A minibinder against a HIT family hydrolase

Our starting design is a 64-residue minibinder that lays its beta sheet across helices and a neighboring loop of its target, a HIT family diadenosine tetraphosphate hydrolase from Chromatiaceae. Every structure and binding outcome here is a computed prediction, and none comes from an assay.

The target: MTGFELHPRLAADTHRLAESPDSLLLLMNNALLPWFILVPKTRELELHRLESGMRQRVRDAMDAVAGFLEAEFRPDKLNIATIGNLVPQLHIHMIGRFRHDFCWPNPAWGRPERQVYEAREVARIRAGVRVLPGYAVAI

The starting binder: MSEEDDERYLYLYMYDKRKRRPYSNRIVKKDYEYLVKLVRLLSKIMPDIKYSFVRPDGEVILEI

Predicted structure:
């Protein structure tokens, strides 16, 4: 994708895990929940505006990431959403939720609770997502 | 994760392209050589599965 640039606020709040021709995969720097963010490489701001081929490939990436979340973290539920009120660049949150997590049953968006990841844990997760289709070595 | 866990465990990440399904397992380190032999055999007959053996600190030891 020529001209794609990750929004500075997304870059600042996350660890880069992996990259494909169509998307970046990020990990929110909050270890309280397994919180992945998939960023399609597009100037479009909404999912329904993606070209149909790209929309399907993004959906396939979402399925792969969702599966990884389930296999690695075994959550009780997934919460998947696009919001974009602060950072309008299209990005898809994918969060593993647990009945014992810090804010169950409320959504995690907007909560102030934070716990930064240890570098080794990020490295392990980064290594794990490399098996997912289409992802290259993360930056 | 403790240093004792680092000595005892590895992680095996897999992706099955046909089922479009990832797997994640923590494995006992002493089983590594056996599991590598099994995975190499399986990869010959089921080439659509990618495997990655990873240390607890994120070091990728082997990809098949």
């Amino acid at each position: 994708m020529t001209g794609f640039e990750l929004h500075p606020r997304l870059a600042a709040d996350t660890h880069r895990l992996a990259e494909s021709p169509d998307s970046l995969l990020l990990l929110m720097n909050n270890a309280l929940l397994p919180w992945f963010i998939l960023v399609p490489k597009t100037r479009e701001l909404e999912l329904h505006r993606l070209e149909s081929g790209m929309r399907q490939r993004v959906r396939d990436a979402m399925d792969a990431v969702a599966g990884f979340l389930e296999a690695e973290f075994r959550p009780d539920k997934l919460n998947i959403a696009t919001i974009g009120n602060l950072v309008p660049q299209l990005h898809i949150h994918m969060i593993g939720r647990f009945r014992h997590d810090f804010c169950w049953p409320n959504p995690a968006w907007g909560r102030p609770e934070r716990q930064v990841y240890e570098a080794r844990e990020v490295a392990r997760i980064r290594a794990g997502v490399r098996v997912l289709p289409g992802y290259a070595v993360a930056i | 994760m403790s240093e004792e866990d680092d000595e005892r465990y590895l992680y095996l990440y897999m992706y099955d392209k046909r089922k479009r399904r990832p797997y994640s397992n923590r494995i006992v380190k002493k089983d590594y050589e056996y599991l590598v032999k099994l995975v190499r055999l399986l990869s010959k007959i089921m080439p659509d599965i990618k495997y990655s053996f990873v240390r607890p600190d994120g070091e990728v030891i082997l990809e098949i």

The binder's first strand presents Tyr11, Tyr13 and Tyr15 to the target's surface, from Arg124 to Pro133. Its second strand brings Pro22 and Ser24 against the target helix bearing Gly67, Phe68, Ala71 and Glu72. Around them, the binder's Asp6, Arg20 and Glu63 form salt bridges with the target's Arg120, Asp60 and Arg130, respectively. Each variant adds binder mutations to the running best, which at first is this design.

1. Carrying Y15L and E63A, the binder is predicted to interact with the target far more weakly than the running best does. Tyr15 rests on the target's Val131, Leu132 and Pro133, and Glu63, on the fourth strand, pairs with Arg130. The variant has no reliable pose, and either the lost ring or the lost charge could be responsible.

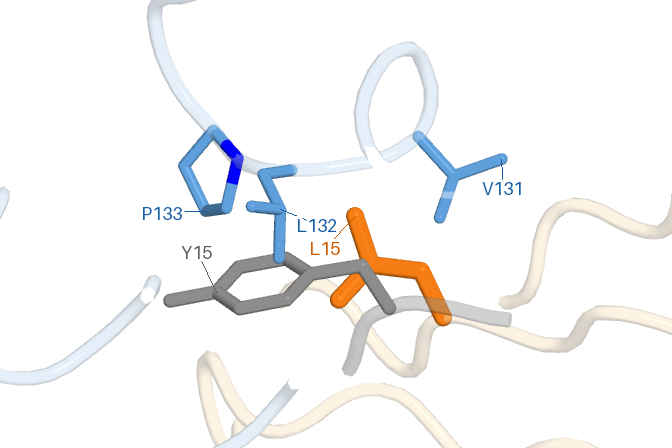
Y15L beside the target's Val131, Leu132 and Pro133, with the old side chain gray, the new one orange and target residues blue. Each close-up shows one of several predicted models, with close polar atoms joined by dashes; some don't hold up in repeat predictions, and the text doesn't count them.

2. Given Y13L, P22S and D57E, predicted binding drops steeply. Tyr13 covers the target's Phe68, Gly128 and Val131 and hydrogen-bonds to Arg124, while Pro22 meets Gly67, Phe68 and Leu132, and loop residue Asp57 leans on Arg120. No convincing complex emerges. Leucine offers neither a flat ring nor a hydrogen bond, a plausible cause, though the other mutations may contribute.

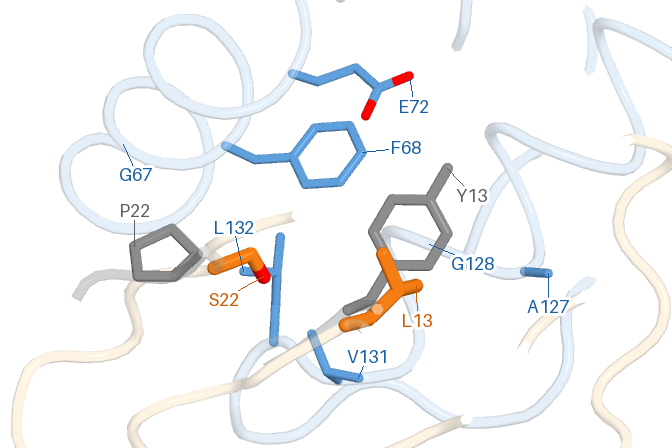
P22S and Y13L laid onto the earlier pose, with target residues including Gly67, Phe68 and Val131.

3. The predicted outcome for V28L and S52I, against the running best, is a gain. On the third strand, Ser52 only grazes the target's Val131, whereas isoleucine packs against both Val131 and Arg130. A larger hydrophobic side chain probably fills spare room there. Position 28 makes no lasting target contact either way, but could act through the fold. Both mutations carry forward.

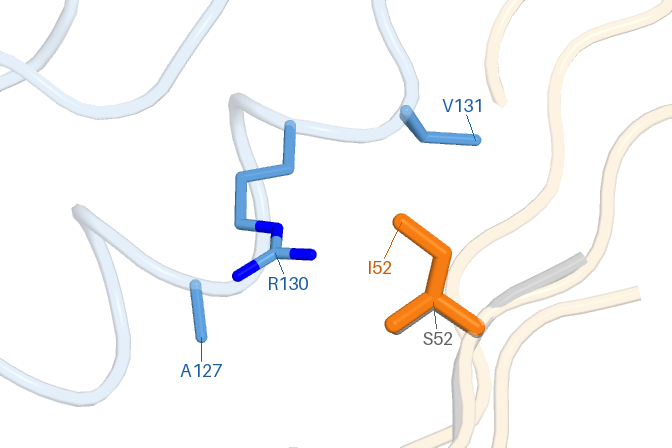
S52I with the target's Ala127, Arg130 and Val131.

4. With E3Q, D6L and D57V, association is predicted to be strongly disfavored relative to the running best. In the first helix, Glu3 has no steady target contact, but Asp6 pairs with the target's Arg120, which Asp57 now only brushes. The variant cannot be placed with confidence. Removing these acids near an arginine may be the cost, with Asp6 the leading suspect.

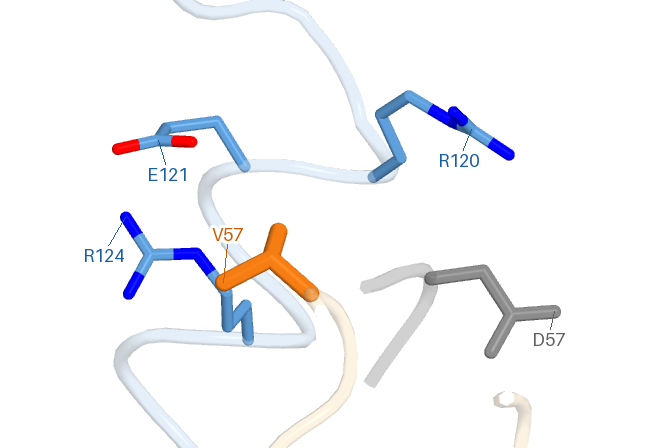
D57V laid onto the earlier pose, near the target's Arg120, Glu121 and Arg124.

5. Together, Y11G, Y15R and E63T are expected to make the binder bind much worse. Glycine removes the ring lying on the target's Arg124, arginine brings charge to the nonpolar patch from Val131 to Pro133, and threonine gives up the salt bridge to Arg130. With no trustworthy pose, we cannot apportion the loss.

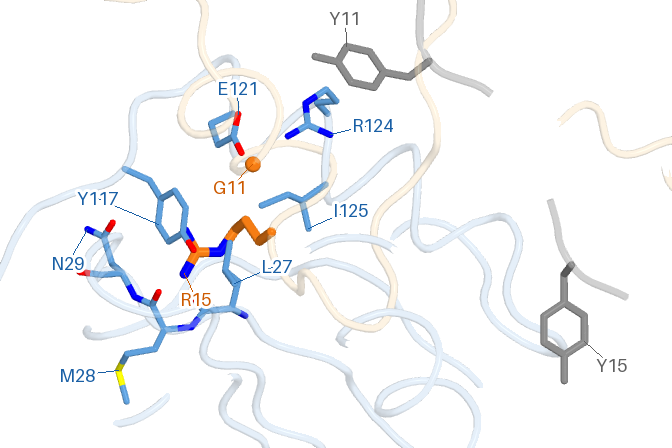
Y15R and Y11G laid onto the earlier pose, with target residues including Tyr117, Glu121 and Arg124.

6. Think of E3S, Y13R and S24V as a major downgrade to predicted binding. The model finds no dependable arrangement. Arginine replaces the ring over the target's Phe68 and Val131 and may be repelled by Arg124. Valine also lacks the hydroxyl that Ser24 can offer in its hydrogen bond to the target's Glu72. Position 3 has no steady contact to lose.

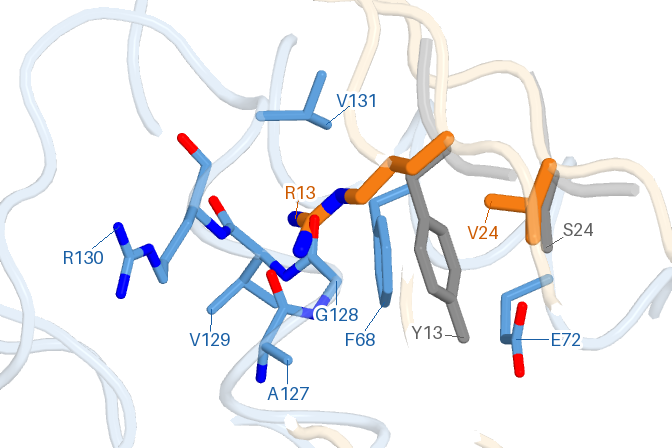
Y13R and S24V laid onto the earlier pose, with target residues including Phe68, Glu72 and Val131.

7. Carrying Y13F, D57L and G58F, the binder forms a far weaker predicted interaction than the running best. Phenylalanine keeps the ring at position 13 but drops the hydroxyl, presumably the link to the target's Arg124. The loop also gains bulk where Gly58 skims the target's Ala123, Arg124 and Ala127. The pose becomes uncertain, and crowding is as plausible as a missing hydrogen bond.

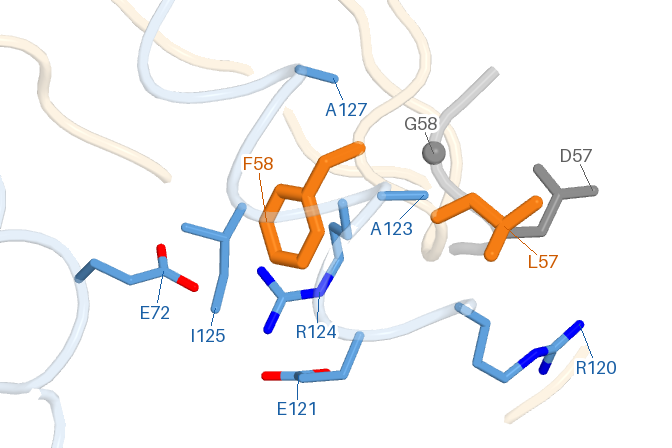
G58F and D57L laid onto the earlier pose, with target residues including Ala123, Arg124 and Ala127.

8. Computed binding, given Y15D, P56V and G58M, falls sharply. No clear pose remains. Aspartate is short and charged, a poor substitute for a ring on the target's Val131, Leu132 and Pro133. Pro56 and Gly58 touch the target only lightly, around Arg124, but proline and glycine often set a loop's shape, so their replacement may also matter.

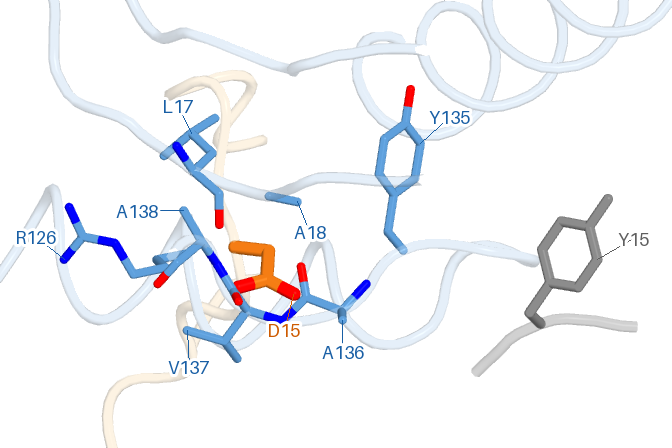
Y15D laid onto the earlier pose, with target residues including Tyr135, Ala136 and Val137.

9. For S2T, E3T and Y13L, the predicted outcome is a heavy loss against the running best. Again there is no credible pose. Ser2 merely brushes the target's Arg120 and Glu3 makes no regular contact, so this is our clearest hint that leucine cannot replace Tyr13 against the target's Phe68, Gly128 and Val131.

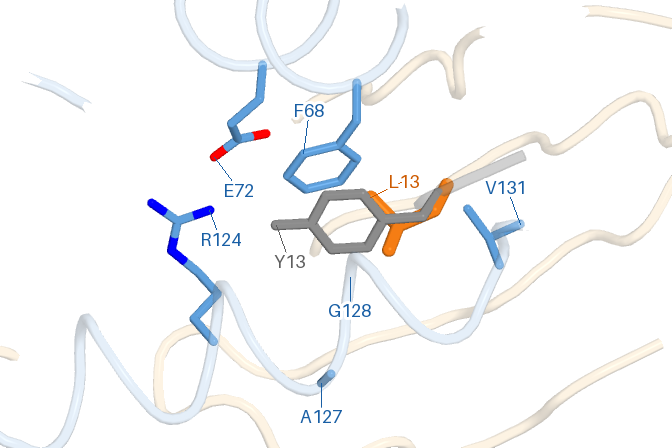
Y13L laid onto the earlier pose, with target residues including Phe68, Arg124 and Val131.

10. For the binder carrying S2A, M14I and V60I, predicted association is about on par with the running best. The contacts are likewise unchanged: position 2 grazes the target's Arg120, position 14 on the first strand grazes Val131, and loop position 60 sits on Ala127. These conservative swaps seem tolerated, but are not kept.

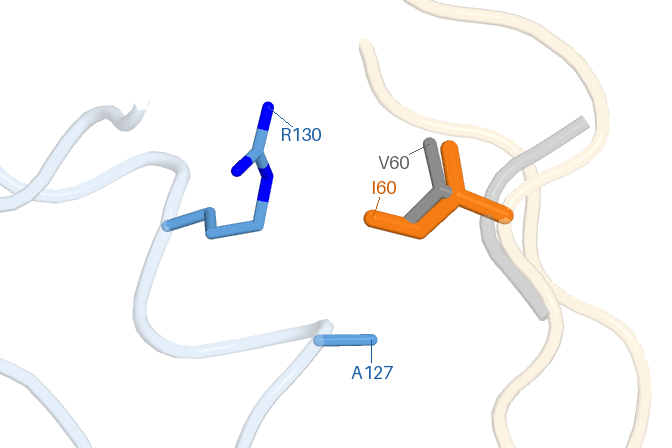
V60I beside the target's Ala127 and Arg130.

11. M14Q and V60I are predicted to make the binder bind far worse. The complex is too uncertain to yield contacts. Since Ile60 is tolerated in the previous variant, suspicion falls on Gln14. Met14 hardly touches the target's Val131, so perhaps the binder's own fold needs a hydrophobic side chain here, which isoleucine supplies and glutamine does not.

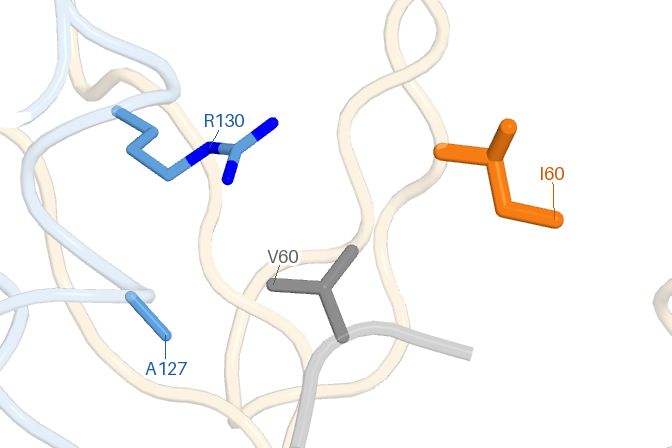
V60I laid onto the earlier pose, beside the target's Ala127 and Arg130.

12. Think of Y11N, Y13K and E63I as a severe downgrade in the prediction. The rings that meet the target's Arg124 both go, lysine brings a like charge near it, and isoleucine cannot form a salt bridge with Arg130. No settled pose survives, and any of these changes could explain that.

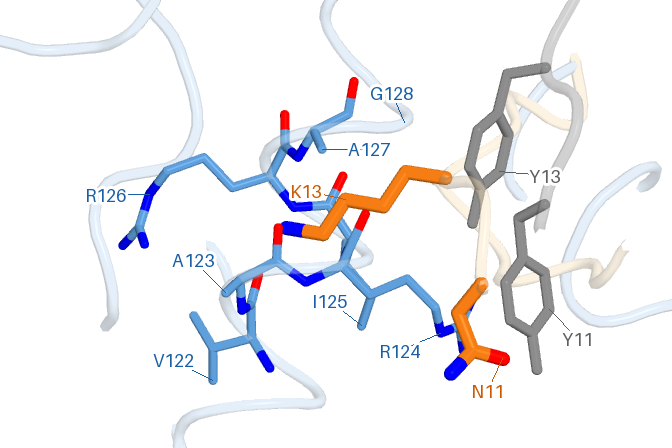
Y13K and Y11N laid onto the earlier pose, with the target's Val122 through Gly128.

13. Carrying S2W, E3D and D57W, the binder forms a predicted interaction that roughly matches the running best's. Trp57 packs against the target's Arg120, as aromatic rings often do with arginine. That residue also gains a light touch from Asp3 and a backbone hydrogen bond from Met1, while Trp2 loses contact. Position 57 apparently need not be acidic, but the new contacts bring no clear benefit and nothing is kept.

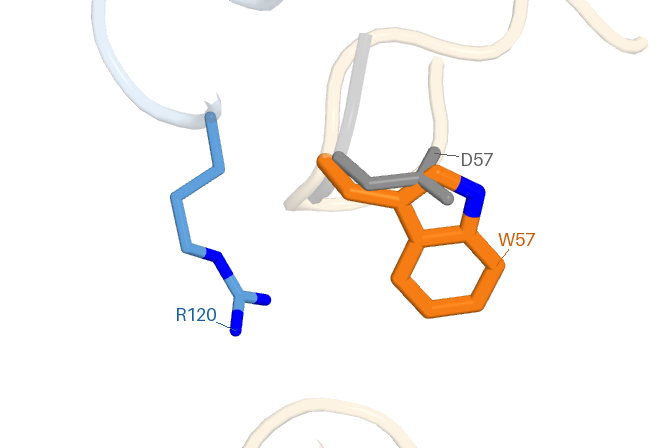
D57W with the target's Arg120.

14. Given M1F, P22A and Y23F, modelled binding drops. Ala22 only skims the target's Gly67, Phe68 and Ala71, without proline's packing on Leu132. Phe1 loses a faint contact with Arg120, and position 23 still grazes Ala71. Elsewhere, the binder's Tyr15 gains the target's Ala64, and its Arg20 pairs with Asp63. These mixed changes do not identify a cause, and the variant is set aside.

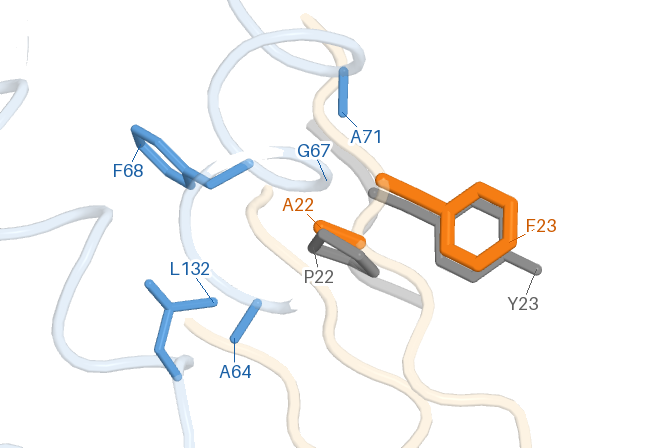
P22A and Y23F with target residues including Gly67, Phe68, Ala71 and Leu132.

15. The computed outcome for S2N, D5E and V60I is a gain over the running best. Asn2 packs against the target's Arg120, which serine only brushed. Ile60 stays on Ala127, Glu5 makes no steady contact, and the binder's Glu63 adds packing to its salt bridge with Arg130. Closer contact with these arginines may help, though no single mutation can take the credit. All carry forward.

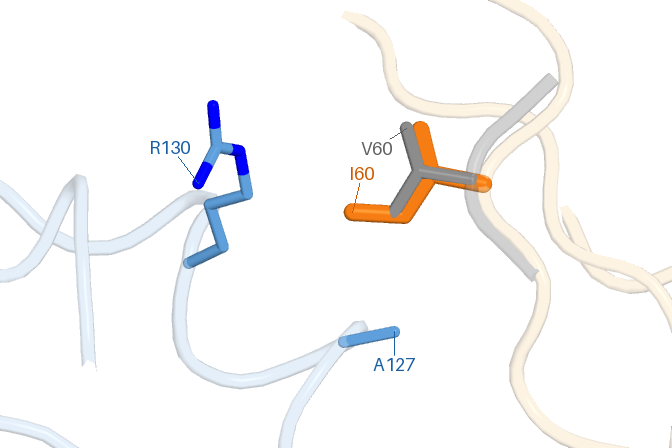
V60I next to the target's Ala127 and Arg130.

16. With M1N, P22A and I61L, predicted association is favored over the running best. Neither position 1 nor position 61, on the fourth strand, holds the target, and Ala22 again makes only glancing contact with the target's Gly67, Phe68 and Ala71. The binder's Tyr13 gains packing on Arg124, while Glu63 loses its extra packing on Arg130. The contacts do not readily explain the gain, but P22A alone seems unlikely to account for the loss in variant 14. These mutations are kept.

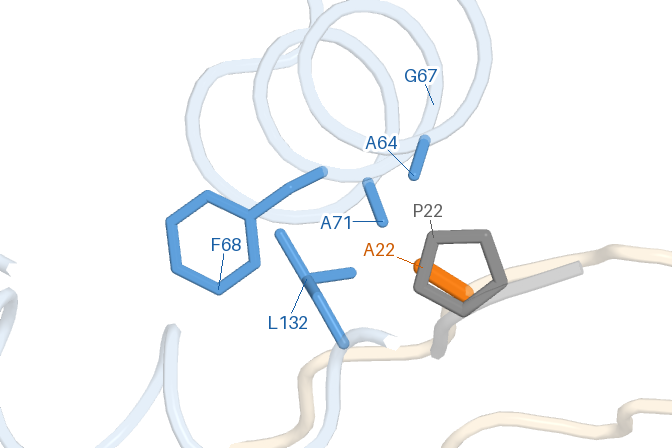
P22A with the target's Ala64, Gly67, Phe68, Ala71 and Leu132.

Variant 16 is the best design overall, combining M1N, S2N, D5E, P22A, V28L, S52I, V60I and I61L. Its modelled interface is confident, and it is predicted to bind far better than the starting design.

The final binder: NNEEEDERYLYLYMYDKRKRRAYSNRILKKDYEYLVKLVRLLSKIMPDIKYIFVRPDGEILLEI

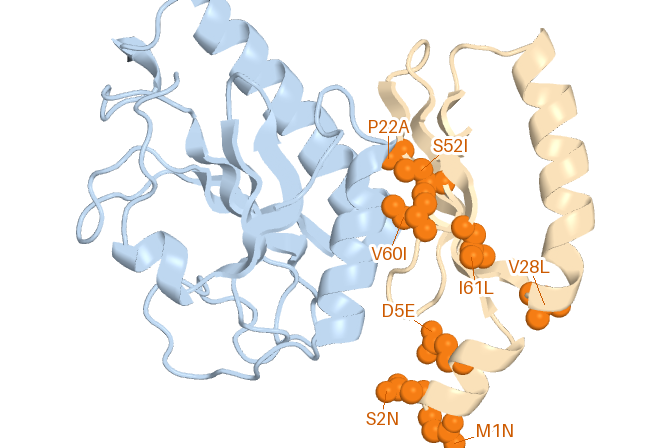
The whole final complex, with the target pale blue, the binder pale orange and side chains that differ from the start as orange spheres.

So what does this target want? The predictions favor tyrosines at binder positions 13 and 15, covering the target's nonpolar surface from Phe68 to Pro133, with Tyr13 hydrogen-bonded to Arg124. Every variant replacing either fares far worse, although always alongside other mutations. Beside them, the predictions favor hydrophobic side chains, Ile52, Val54 and Ile60, over the target's Ala127, Arg130 and Val131.

The favored design also keeps complementary partners around that patch, though none is tested alone. The binder's Asp6 and Asn2 meet the target's Arg120, Tyr11 lies on Arg124, Glu63 pairs with Arg130, and Arg20 pairs with Asp60 and Asp63. Its Ser24 hydrogen-bonds to the target's Glu72, and Lys50 to the backbone of Arg130.

Binder positions 2, 22 and 57 appear more forgiving. The predictions argue against trading the interface tyrosines for aliphatic or charged residues or stripping the acids that face the target's arginines and, more tentatively, against a polar residue at binder position 14 or bulk in place of Gly58.